Nanobody mutations against a Carnobacterium DUF1433 protein

The target is a DUF1433 domain-containing protein from Carnobacterium: MNKDQEKKEQQKQLLEAQNEIAIYVVQNYKDVTQIDFDTPLYSKKTGSWSIDLEINQNPDDWLSIKFILEKNKTRIISTRYNQGDFSLKKELDSSNSLDKITVNYGGV

The starting binder is a nanobody, numbered sequentially along its chain: QLQLVESGGGLVQAGGSLRLSCTASGSVYYMGWFRQGPGKEREFVAVINFRYDSKYYVDSVKGRFTISRDNAKNTLYLQMNSLKSEDTAVYYCAAKQGINSGLLYWGKGTRVTVSS

All structures and outcomes here are predictions, with no measurements behind them.

1. N100R+S101E changes two binder residues: Asn100, which lies against target Asp36 and hydrogen-bonds to it, and Ser101, which hydrogen-bonds to target Glu54 and touches target Pro59. Predicted binding is weaker than for the starting design, which is kept. No reliable binding pose emerges. Arginine may be too long for this spot, or glutamate may repel target Glu54.

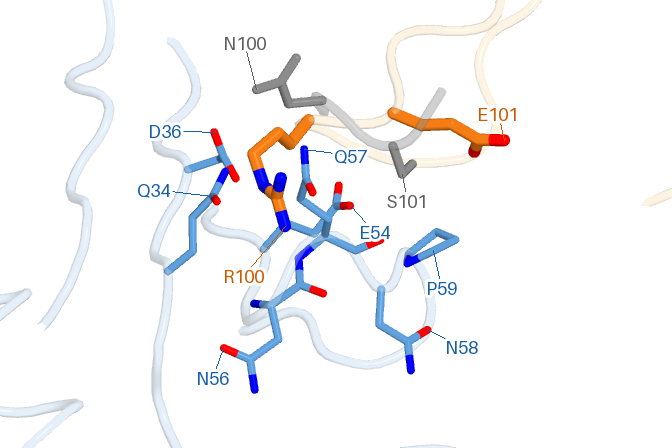
N100R+S101E overlaid on the earlier pose, with old side chains gray, new ones orange, and target residues, including Asp36, Glu54 and Pro59, blue. Throughout, dashed lines are the polar contacts of just the one model drawn; a bond that most other predictions lack is treated as absent in the text.

2. Y30H+I99W replaces binder Tyr30, which hydrogen-bonds to target Asp38, and binder Ile99, which nestles among target Phe37, Asp38, Asp52, Leu53 and Glu54. The mutant is inferior to the start by the score. Its placement is uncertain, but tryptophan plausibly crowds the strands where isoleucine fits.

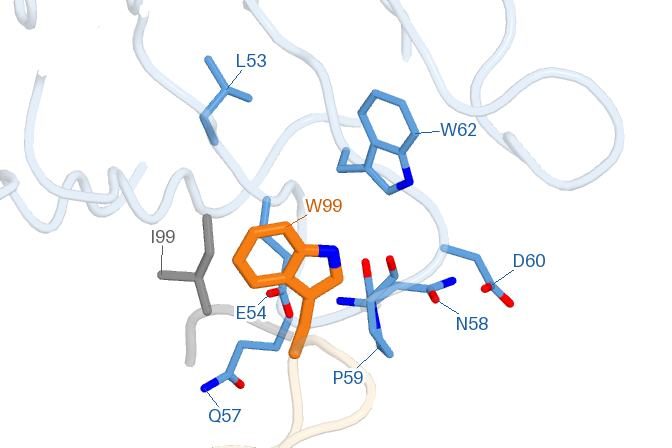
I99W overlaid on the earlier pose, near target Leu53, Glu54 and Trp62.

3. In Y52F+S54D, binder Tyr52 gives up hydrogen bonds to target Asp52 and Ser64, from a spot against target Leu41 and Ser50. Binder Ser54 only grazes that leucine. Computed binding goes up sharply, making this the best design so far. Binder Phe52 meets target Ser50, Asp52, Ser64 and Arg80, with a backbone hydrogen bond to the arginine, while binder Asp54 has no steady partner. Binder Arg51 moves its salt bridge from target Asp52 to Glu54, binder Asn49 gains a hydrogen bond to target Asp52, and binder Tyr30 loses its bond to target Asp38. Removing the hydroxyl may let the interface resettle, though neither mutation can be credited alone.

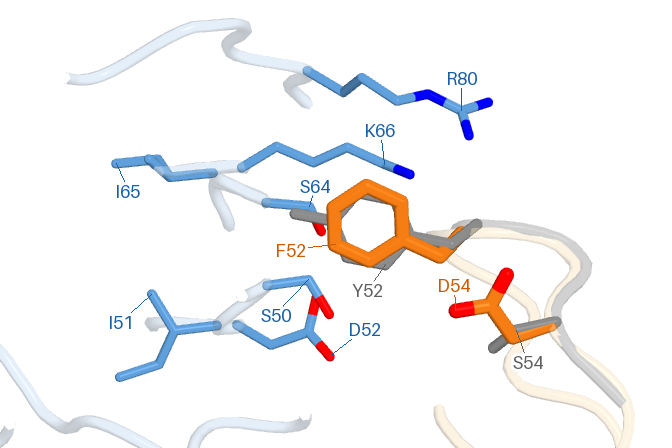
Y52F+S54D near target Ser50, Asp52, Ser64 and Arg80, with the old binder overlaid on the new pose.

4. F52Q+I99W alters the binder's ring beside target Ser64 and Arg80, along with its isoleucine beside target Phe37 and Leu53. The predicted effect is strongly negative. The complex cannot be modelled with confidence. Both mutants containing Trp99 fare poorly, which fits a size limit there, although losing the ring could also matter.

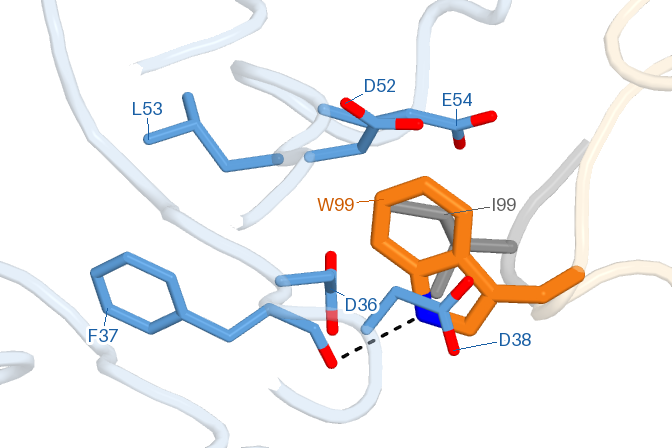
I99W beside target Phe37, Asp38 and Leu53.

5. R51E+G98A reverses the charge of binder Arg51, which pairs with target Glu54 and leans on target Trp62, and adds a methyl to binder Gly98, at the edge of the same glutamate. Predicted binding is much weaker, and the new contacts are unresolved. A likely cause is repulsion between the incoming glutamate and this acidic surface.

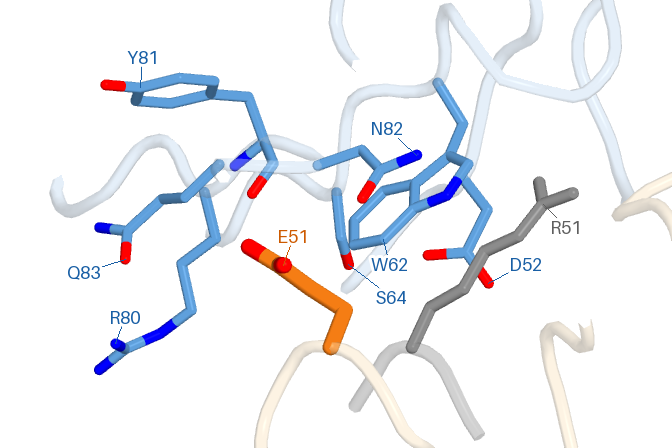
R51E near target Asp52, Trp62 and Arg80.

6. Y30L+G98N concerns two peripheral binder residues: Tyr30 now only brushes target Asp38, Leu41 and Asp52, and Gly98 skims target Glu54. The pair is predicted to boost binding and joins the best design so far. Binder Leu30 and Asn98 make little contact themselves, but binder Phe52 leaves target Ser50 and Asp52 for Trp62, Leu63 and Tyr81. That more hydrophobic setting should suit a phenyl ring, so the benefit may be indirect.

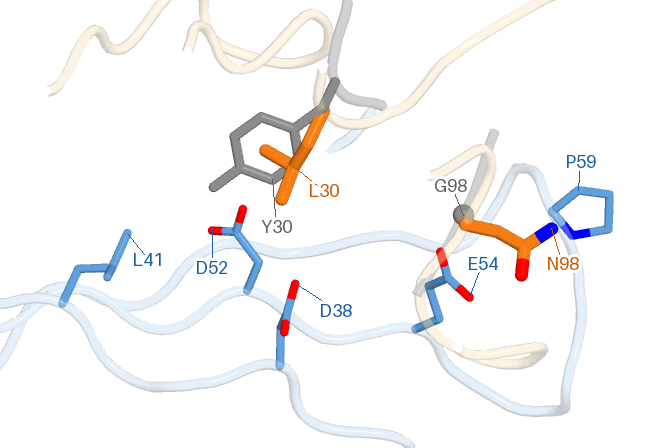
Y30L+G98N near target Asp38, Leu41 and Glu54.

7. F52W+Y56F enlarges binder Phe52, seated among target Trp62, Leu63, Ser64, Arg80 and Tyr81, and takes the hydroxyl from binder Tyr56, which rests on target Leu41. Computed binding goes down. Both rings keep their partners, and the tryptophan adds a hydrogen bond to target Asp52. However, binder Ile99 loses target Phe37, and binder Asn100 loses its contacts with target Glu54 and Gln57. The larger ring may nudge that binder loop out of place.

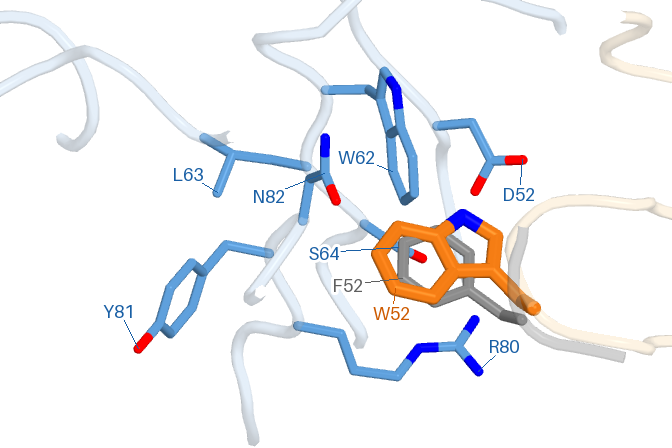
F52W among target Asp52, Trp62, Arg80 and Tyr81.

8. D54W+N98F puts aromatics in place of binder Asp54, which now forms a salt bridge with target Arg80, and binder Asn98, which hardly reaches target Glu54. By the score, this mutant is far inferior. It has no dependable pose, but tryptophan cannot keep the salt bridge, and either ring could be too bulky.

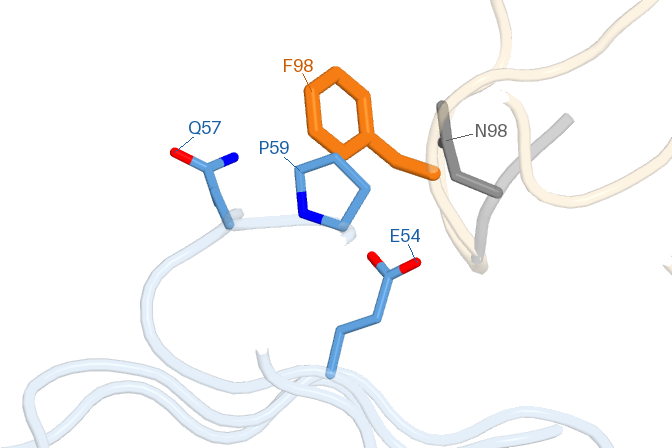
N98F near target Glu54, Gln57 and Pro59.

9. F52M+N100G swaps out the binder's ring beside target Trp62 and strips the side chain from binder Asn100, which contacts target Asp36 and Gln57. Predicted binding is far weaker. Methionine misses target Leu63 and Tyr81, and glycine offers only a backbone hydrogen bond to target Asp38. Binder Tyr29 loses its bond to that aspartate, and binder Arg51 and Ile99 lose some packing. Two more flexible residues probably loosen the whole fit.

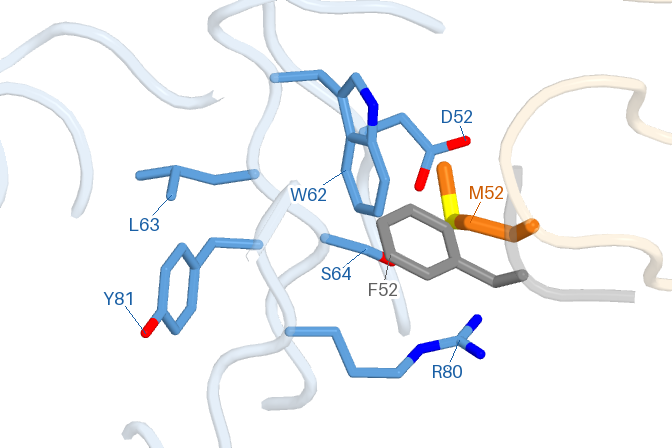
F52M among target Trp62, Leu63, Ser64 and Tyr81.

10. N49R+R51V replaces binder Asn49, hydrogen-bonded to target Asp52, and binder Arg51, the partner of target Glu54 and Trp62. This is predicted to diminish binding greatly. No convincing pose is found, and an arginine two positions away apparently cannot stand in for the original.

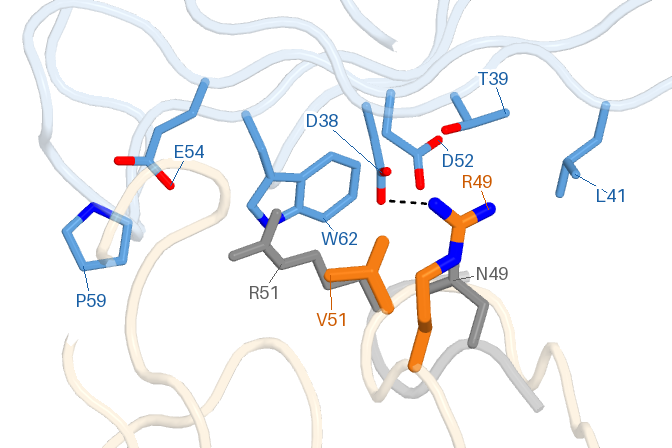
N49R+R51V near target Asp52, Glu54 and Trp62.

11. N49Y+Y56I changes the binder's asparagine at target Asp52 and its tyrosine on target Leu41. Computed binding drops steeply, leaving the geometry unclear. A tyrosine may not fit where the small amide bonds, and isoleucine may cover the leucine less well than a ring.

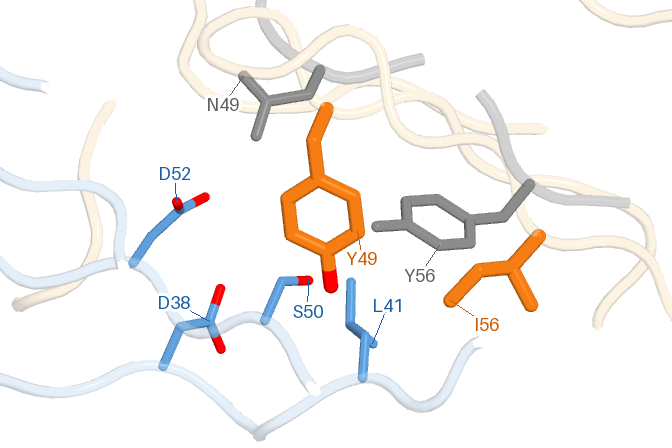
N49Y+Y56I beside target Leu41, Ser50 and Asp52.

12. R51K+N100R exchanges the binder's cation at target Glu54 and Trp62 and lengthens its residue at target Asp36 and Gln57. The predicted effect is heavily negative, with no trustworthy contacts to inspect. Positive charge alone seems insufficient: lysine lacks arginine's flat guanidinium group, and Arg100 appears in a second unfavorable mutant despite the acids nearby.

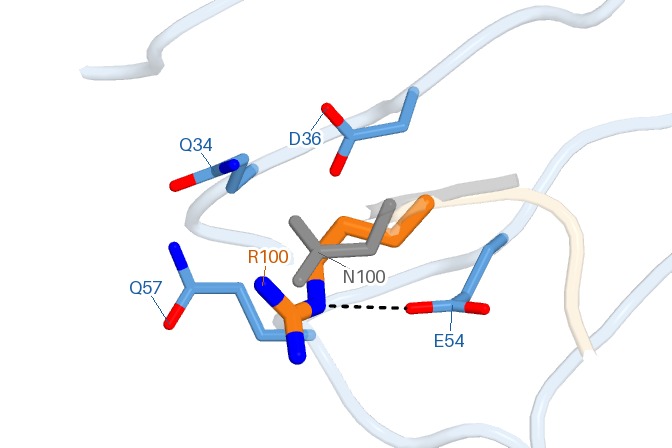
N100R near target Asp36, Glu54 and Gln57.

13. Y29R+F52Y replaces binder Tyr29, which hydrogen-bonds to target Asp38 and Asp52, and returns a hydroxyl to the binder's ring beside target Trp62. The result is much inferior by the score. Binder Arg29 forms salt bridges with target Asp38 and Glu54, but binder Tyr52 now sits at target Glu54 and Gln57, and binder Arg51 no longer packs against that glutamate. The new charge pairs apparently do not make up for leaving the aromatic patch.

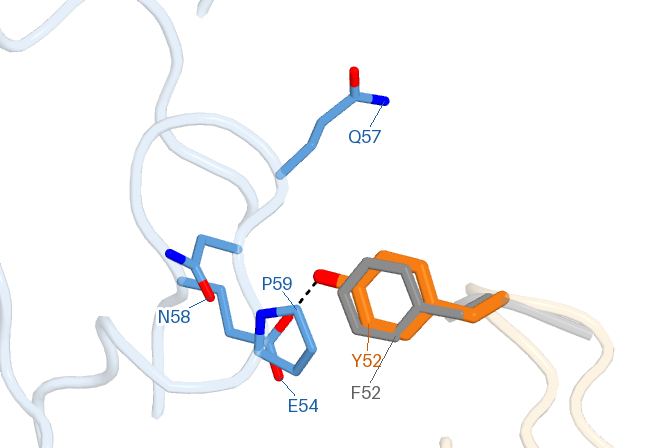
F52Y near target Glu54 and Gln57, with the old binder overlaid on the new pose.

14. F52M+I99N removes the binder's ring from the patch around target Trp62 and puts an amide in place of binder Ile99, which spans target Asp36 to Asp38 and Asp52 to Glu54. Predicted binding is substantially weaker. The binder cannot be placed reliably, perhaps because both hydrophobic anchors are disturbed at once.

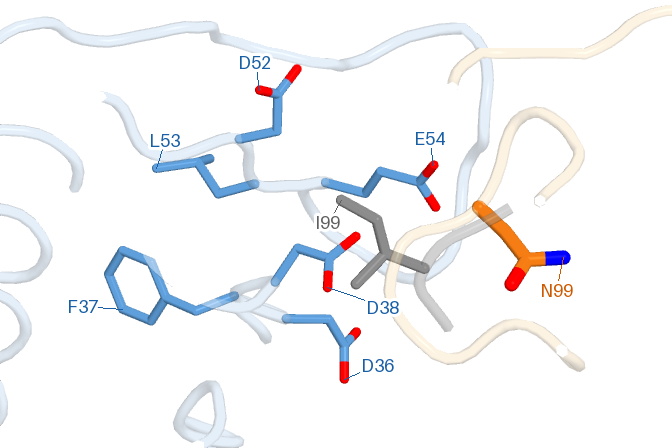
I99N among target Phe37, Asp52 and Leu53.

15. K96M+I99L neutralizes binder Lys96, which forms a salt bridge with target Asp38, and moves the branch point of binder Ile99, over target Phe37 and Leu53. Computed binding goes down a long way, and no clear pose remains. The lost charge, the altered shape or both could be responsible.

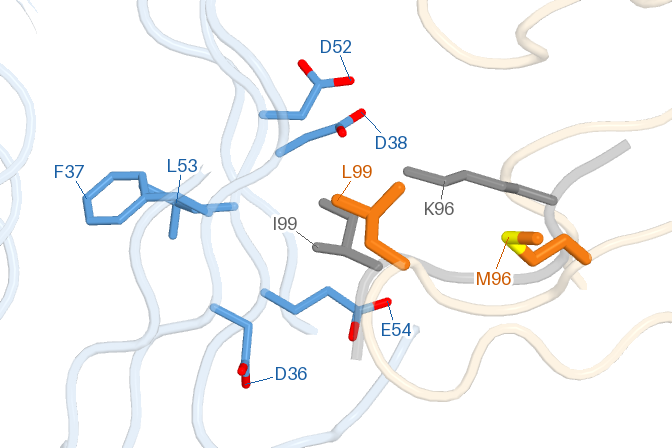
K96M+I99L near target Phe37, Asp38 and Leu53.

16. L30T+N98I revisits binder Leu30 and Asn98, in only glancing contact with target Asp38 and Glu54, respectively. The mutations are predicted to diminish binding severely. The pose is uncertain, and the earlier contacts do not explain the loss. Both new residues are beta-branched, which might distort the binder's loops.

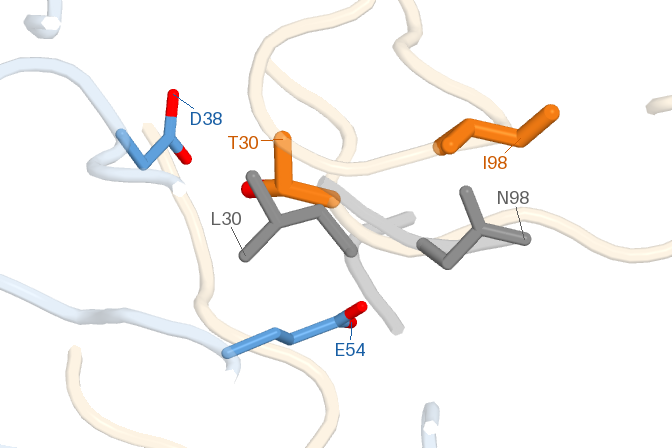
L30T+N98I near target Asp38 and Glu54.

17. R51N+F52M changes the adjacent binder residues that both touch target Trp62, with the arginine also pairing with target Glu54. The predicted effect is very negative. No firm pose is available, but losing a salt bridge and an aromatic contact together is a plausible cause.

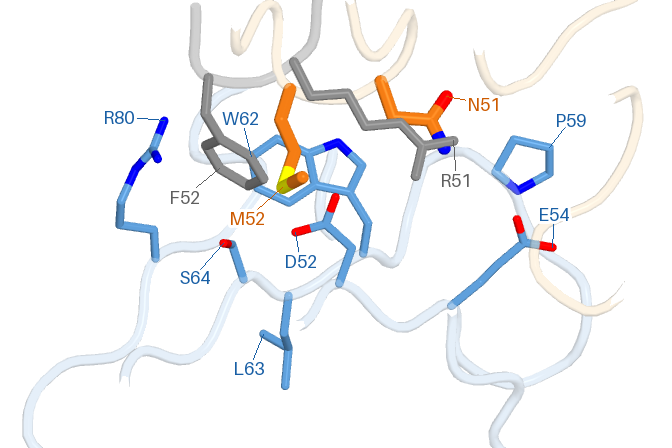
R51N+F52M near target Glu54, Trp62 and Arg80.

The best design overall is mutant 6, which carries Y30L+Y52F+S54D+G98N. Its predicted binding is far stronger than the start's, and its interface is modelled with moderate confidence.

Its sequence is: QLQLVESGGGLVQAGGSLRLSCTASGSVYLMGWFRQGPGKEREFVAVINFRFDDKYYVDSVKGRFTISRDNAKNTLYLQMNSLKSEDTAVYYCAAKQNINSGLLYWGKGTRVTVSS

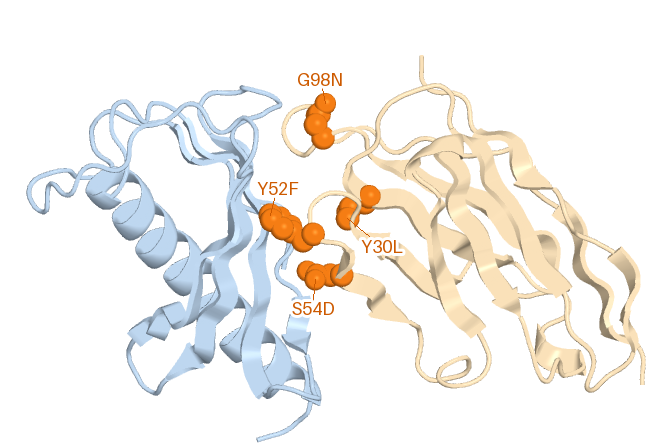
The whole final complex, with the target pale blue, the binder pale orange, and side chains that differ from the start as orange spheres.

Against this target, the predictions favor two well-fitted hydrophobic anchors surrounded by precisely placed polar groups. Binder Phe52 supplies a plain aromatic ring for the patch around target Trp62, Leu63 and Tyr81. Binder Ile99 lies across the strands carrying target Phe37 and Leu53, its backbone hydrogen-bonded to target Glu54.

Around the anchors, the favored design meets the target's acids with hydrogen bonds from binder Tyr29 (to target Asp38 and Asp52), binder Asn49 (to target Asp52) and binder Asn100 (to target Asp36). Salt bridges join binder Arg51, Lys96 and Asp54 to target Glu54, Asp38 and Arg80, respectively, and binder Tyr56 covers target Leu41. Binder Leu30 and Asn98 are the preferred pair at the rim, despite touching little.

Because the mutations come in pairs, the preference at any one position is an inference. Still, the predictions argue against resizing the anchors or making them polar, removing the salt bridges, putting bulky or beta-branched residues at the rim, and adding arginine simply because the target's surface is acidic.